Mutating an antibody Fv against a DUF6678 family protein

The Fv covered a surface of a Flavobacteriaceae DUF6678 family protein where acidic and hydrophobic side chains lay close together on helices and neighbouring strands. All structures and outcomes here were computed predictions, not measurements.

Target: MTKKSELYQIRKKEIRDSRIKETRNFIRSKSFSSLMNNHKWFQIFELIEEQQSEFELKTVRSFEIRKADSILELEKSSILIDNSGEFIEFLELEQITLKNTSELKSELNNLNVDFYEESDKIKIRGYSK

Starting Fv: VH: EVQLVQSGAEVKKPGASVKVSCKASGYNINKKATYWVRQAPGQGLEWIGEIIPVLGKTNFNEKFKSRATLTVDTSTSTAYLELSSLRSEDTAVYYCARNLGFSYWGQGTLVTVSS VL: DIQMTQSPSSLSASVGDRVTITCKASQNVDGFVAWFQQKPGKAPKGLIRSANSLASGVPSRFSGSGSGTDFTLTISSLQPEDFATYYCQQIYSPPATFGQGTKVEIK

Binder residues carry H: (heavy) or L: (light), target residues have no prefix, and numbering is sequential along each chain. Initially, H:L100 and L:I91 shared F42, both chains touched L74, and basic side chains paired with E49, E50, D69, E73 and E75. The parent was always the best design so far.

1. H:V54→I/H:L55→Y/H:G101→S. H:V54 grazed I81, H:L55 rested against I79 and F87, and H:G101 had no stable contact. These mutations raised predicted affinity and were carried forward. H:I54 packed against I81, H:Y55 reached K12, L74 and F87, and H:S101 brushed E46. The larger CDR-H2 side chains probably covered the hydrophobic strands better, though none was tested alone.

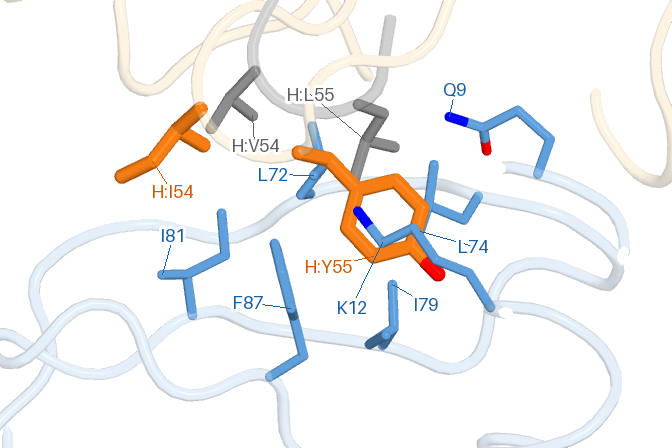
H:L55→Y and H:V54→I near K12, L74, I81 and F87, with old side chains gray, new ones orange and target residues blue. The close-ups each come from a single predicted structure, whose polar contacts are dashed; only those that persist from model to model count as bonds in the text.

2. H:G56→D/L:Y92→D. The backbone of H:G56 hydrogen-bonded to Q9, and L:Y92 lay against K76. With both swapped in, the Fv ended up a weaker predicted binder and was dropped. H:D56 bonded to S5 instead, and L:D92 formed a salt bridge with K76. An exposed ion pair may not have repaid the lost aromatic packing.

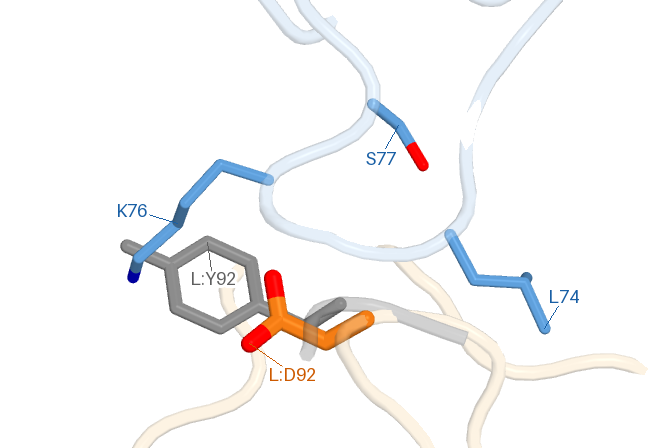
L:Y92→D near L74, K76 and S77.

3. H:N99→D/H:Y104→F. H:N99 held no lasting contact, and H:Y104 skimmed E50. Relative to the parent, the pair weakened the modelled association and was discarded. H:D99 only grazed L72 and L74, while H:F104 lost touch with E50. An unpaired carboxylate probably suited this hydrophobic, acid-rimmed spot poorly.

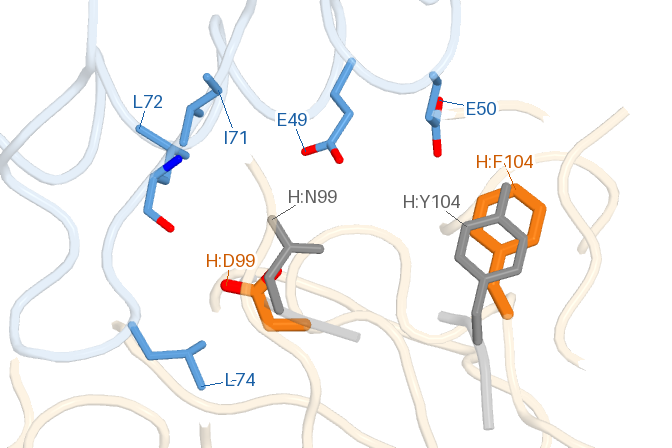
H:N99→D and H:Y104→F near E50, L72 and L74.

4. H:A33→M/H:G56→L/L:S50→T/L:Y92→W. H:A33 had no regular partner, H:G56 bonded to Q9, L:S50 touched Q43 and bonded to E46, and L:Y92 packed on K76. In the model, this set appeared to impair binding, so the parent stayed. H:M33 reached L74, L:T50 engaged H39, F42 and Q43, and L:W92 kept K76. The hydrogen bonds to Q9 and E46 disappeared, perhaps outweighing the added packing.

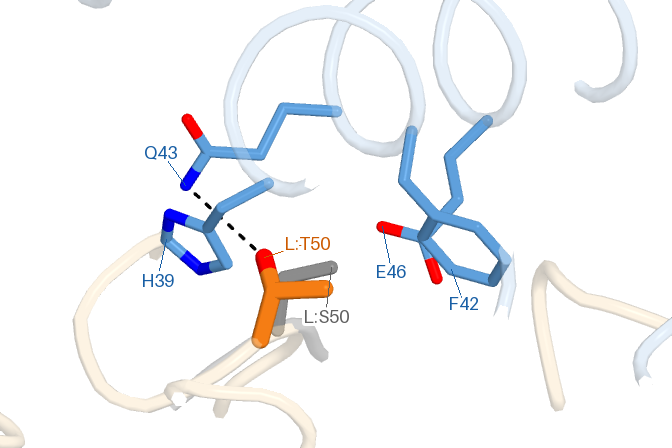
L:S50→T near H39, F42, Q43 and E46.

5. H:N99→L/L:G31→L/L:F32→I/L:S53→D. H:N99 was unengaged, the L:G31 backbone bonded to H39, L:F32 covered N38, H39, F42 and S77, and L:S53 brushed Q43 and L111. Predicted affinity fell sharply, and the mutant was rejected. It could not be placed reliably on the target, leaving no contacts to interpret. Removing the ring over H39 and F42 was one plausible cause.

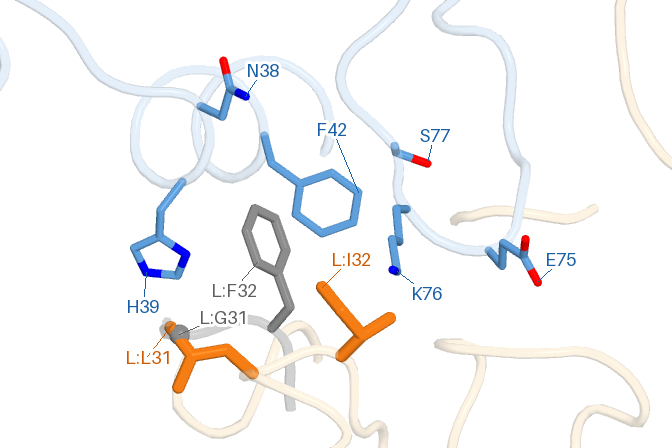
L:F32→I and L:G31→L near N38, H39, F42 and S77.

6. H:A33→N/H:N99→G/H:S103→T/L:A96→Y. Of the old residues, only H:S103 touched the target, lightly at E50. The swaps gave a stronger predicted binder, which became the parent. The new side chains made little contact, but the Fv shifted, H:R98 paired with E50, and H:S101 bonded to E46. The benefit seemed indirect, perhaps because glycine let CDR-H3 settle against the acidic helix.

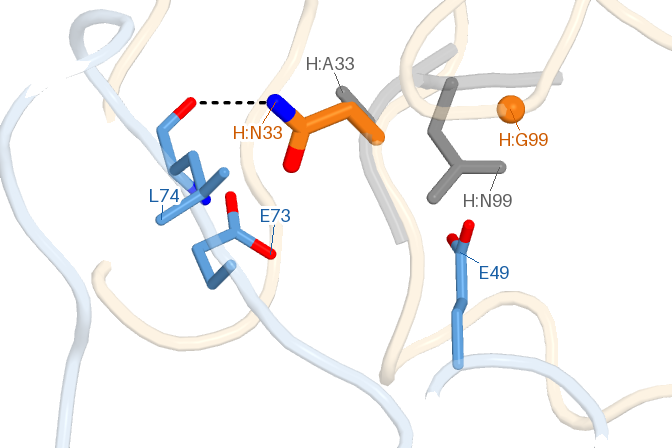
H:N99→G and H:A33→N near E49, E73 and L74, with the old binder laid onto the new pose.

7. H:N59→R/L:G31→L. H:N59 lacked a partner, and L:G31 bonded through its backbone to H39. Compared with the parent, these mutations weakened the computed association and were not kept. H:R59 bonded to the L74 backbone, and L:L31 exchanged its hydrogen bond for packing on H39. The Fv moved, parting H:Y55 from F87 and H:R98 from E50, so the added bulk may have unseated existing contacts.

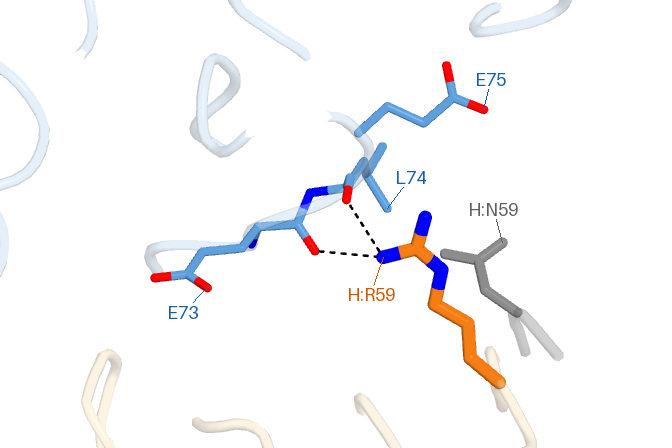
H:N59→R near E73, L74 and E75.

8. H:N33→A/H:Y55→I/L:F32→Y/L:Y92→F. H:N33 grazed E73, H:Y55 packed on E73, I81 and F87, L:F32 covered H39, F42 and S77, and L:Y92 brushed S77. Modelled binding appeared essentially unaffected, and the parent remained. H:A33 lost contact, H:I55 met L72, L74 and F87, L:Y32 retained H39 and F42, and L:F92 reached K76. An aliphatic side chain evidently could serve at H:55, unless other changes masked a cost.

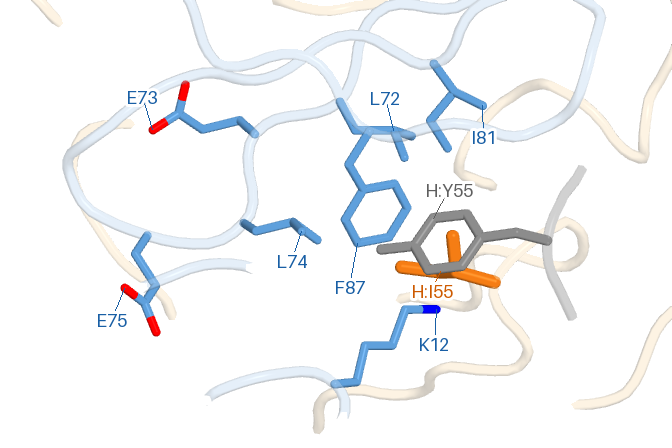
H:Y55→I near L72, L74, I81 and F87.

9. H:K32→R/L:F32→Y. H:K32 formed a salt bridge with E49, and L:F32 sat on H39, F42 and S77. Together the mutations raised predicted affinity and were adopted. In a shifted pose, H:R32 gave up the bridge and packed on I71, L:Y32 covered H39, F42 and K76, and CDR-H2 gained L72 and K12. Better overall seating was a likely reason. L:Y32 had also appeared in the neutral mutant 8, so its own contribution stayed uncertain.

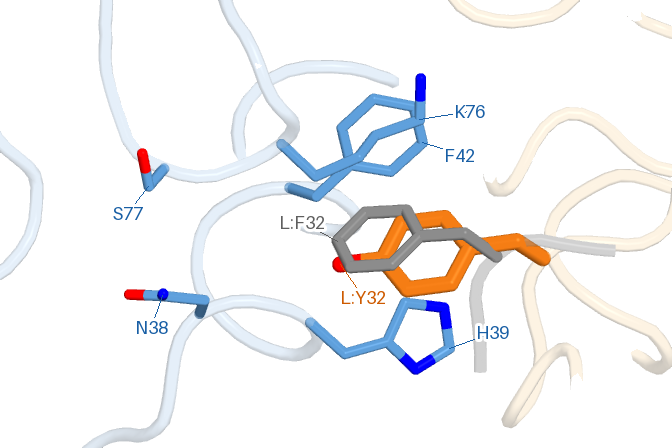
L:F32→Y near H39, F42, K76 and S77.

10. H:Y35→R/H:G56→D/L:Y92→D. H:Y35 made no consistent contact, H:G56 bonded to Q9, and L:Y92 skimmed K76. The Fv ended up a stronger predicted binder, and all three were retained. H:R35 formed a salt bridge with E73, H:N33 closed on E73, and H:I52 reached L74, while the aspartates made little or no contact. Those aspartates had fared worse in mutant 2, which pointed to the arginine, although the parent had since changed.

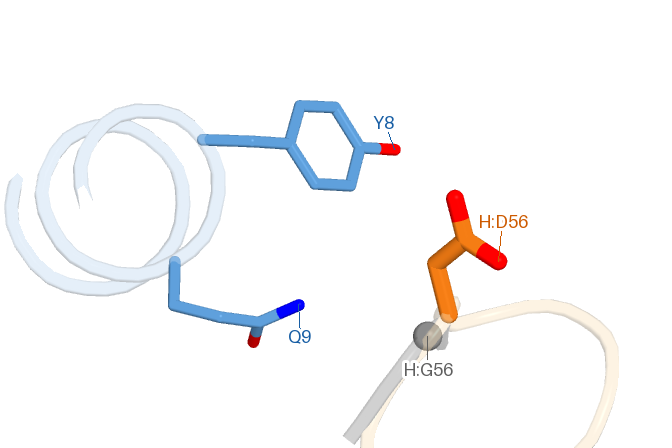
H:G56→D near Y8 and Q9.

11. H:K31→Y/H:D56→F/H:Y104→V/L:G31→Y. H:K31 paired with D69, packed on S70 and bonded backbone to backbone with I71. H:D56 was free, H:Y104 grazed E50, and L:G31 bonded to H39. The modelled association weakened greatly, and the parent stood. H:Y31 moved to I81 and G85, H:F56 met S5 and Y8, H:V104 lost contact, and L:Y31 engaged H39. The new aromatic contacts probably could not replace the lysine's hold on its loop, or that of H:N33 on L72 and E73.

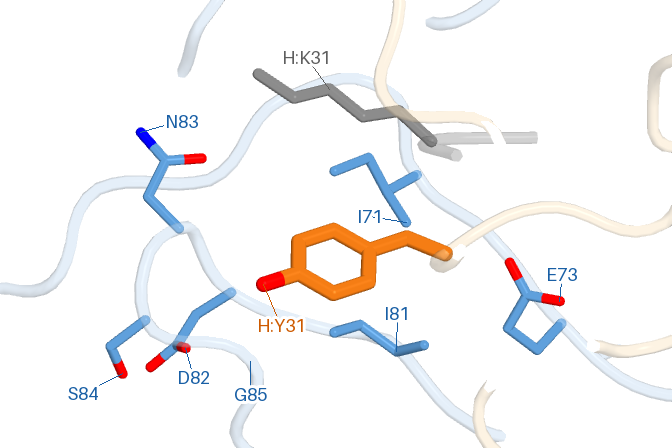
H:K31→Y near I71, I81 and G85.

12. H:K31→V/H:R35→D/H:Y55→F. H:K31 held D69 through I71, H:R35 paired with E73, and H:Y55 covered K12, L74 and F87. This combination appeared to impair predicted binding severely and was abandoned. H:V31 only brushed the loop, H:D35 found no partner, and H:F55 moved to Y8 and I81. Losing both salt bridges and reversing a charge near E73 probably loosened the heavy chain.

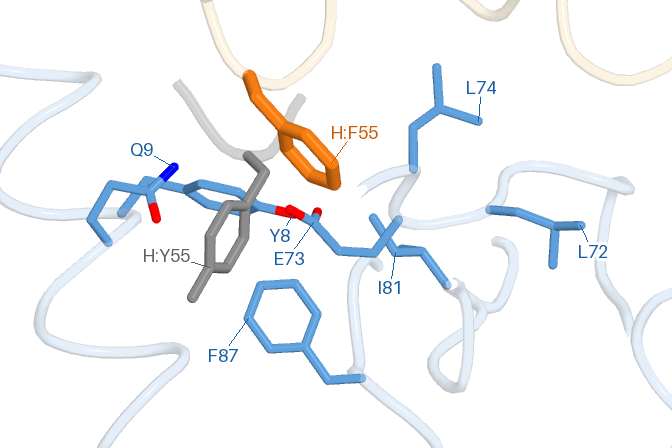
H:Y55→F near Y8, L74, I81 and F87.

13. H:I54→F/H:Y55→D/H:L100→W. H:I54 touched L72, H:Y55 covered K12, L74 and F87, and H:L100 nestled among F42, F45, E46, E49, I71 and E73. The mutations lowered predicted affinity and were set aside. H:F54 moved to I71 and I81, and H:D55 paired with K12 but sat near the like-charged E73. H:W100 lost F45 and E49 while reaching L72 and L74, and H:K31 lost packing on its loop. Repulsion and crowding may both have contributed.

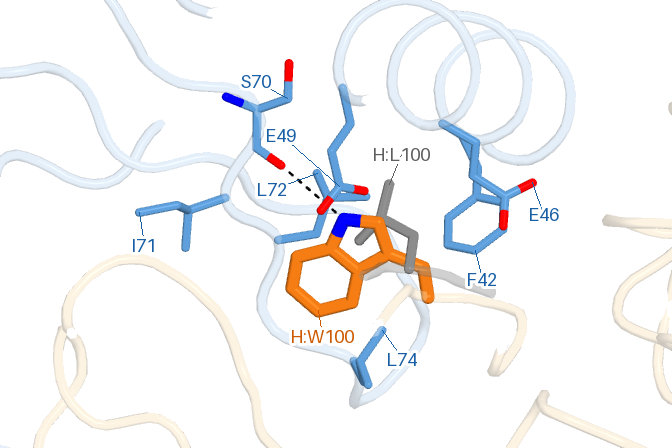
H:L100→W near F42, E46, E49, I71, L72 and L74.

14. L:I91→F/L:Y96→R. L:I91 packed on F42 and bonded through its backbone to K76, while L:Y96 grazed E73 and K76. The Fv was predicted to bind much like the parent, which was kept. L:F91 retained F42 without the K76 bond, and L:R96 paired with E73. Another arginine for that glutamate may have added little, or been offset by lost heavy-chain contacts with I71, L74 and E46.

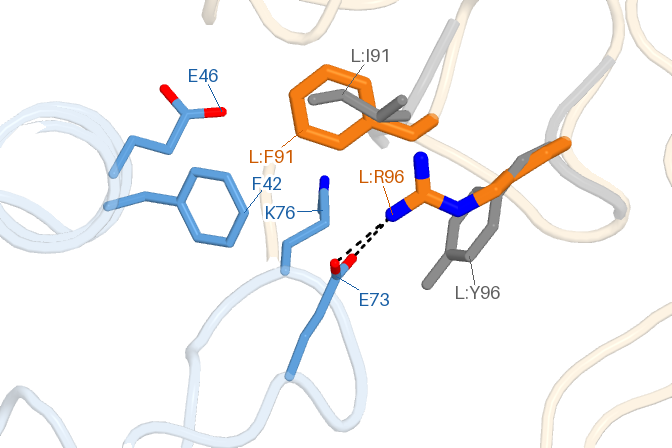
L:I91→F and L:Y96→R near F42, E73 and K76.

The best design was mutant 10, which included the mutations of 1, 6 and 9. It had a confidently modelled interface and was predicted to bind far better than the starting Fv.

Final Fv: VH: EVQLVQSGAEVKKPGASVKVSCKASGYNINKRNTRWVRQAPGQGLEWIGEIIPIYDKTNFNEKFKSRATLTVDTSTSTAYLELSSLRSEDTAVYYCARGLSFTYWGQGTLVTVSS VL: DIQMTQSPSSLSASVGDRVTITCKASQNVDGYVAWFQQKPGKAPKGLIRSANSLASGVPSRFSGSGSGTDFTLTISSLQPEDFATYYCQQIDSPPYTFGQGTKVEIK

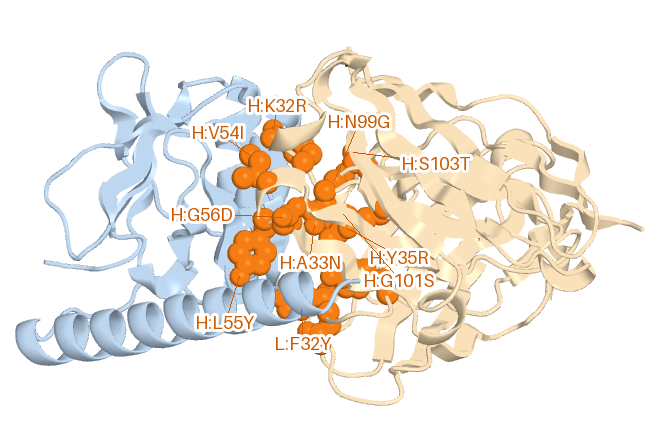
The whole final complex, with the target pale blue, the binder pale orange and side chains that differ from the start as orange spheres.

The predictions favored a hydrophobic centre bordered by well-placed positive charges, though the mutations were always tested in groups. The centre used leucine at H:100 against F42 and F45, an aromatic ring at L:32 over H39 and F42, and a hydrophobic residue at L:91. Isoleucines at H:52 and H:54, with tyrosine or possibly isoleucine at H:55, covered L72, L74 and F87. Around these, H:K31 paired with D69, H:R35 with E73 and L:R49 with E50, while serines at H:101 and L:50 bonded to E46. Glycine at H:99 and L:31 accompanied the best fit.

The predictions disfavored mutants that removed H:K31, put acids at H:35, H:55 or H:99, or added bulk at L:31 or H:100. New contacts tended not to help when they displaced existing ones.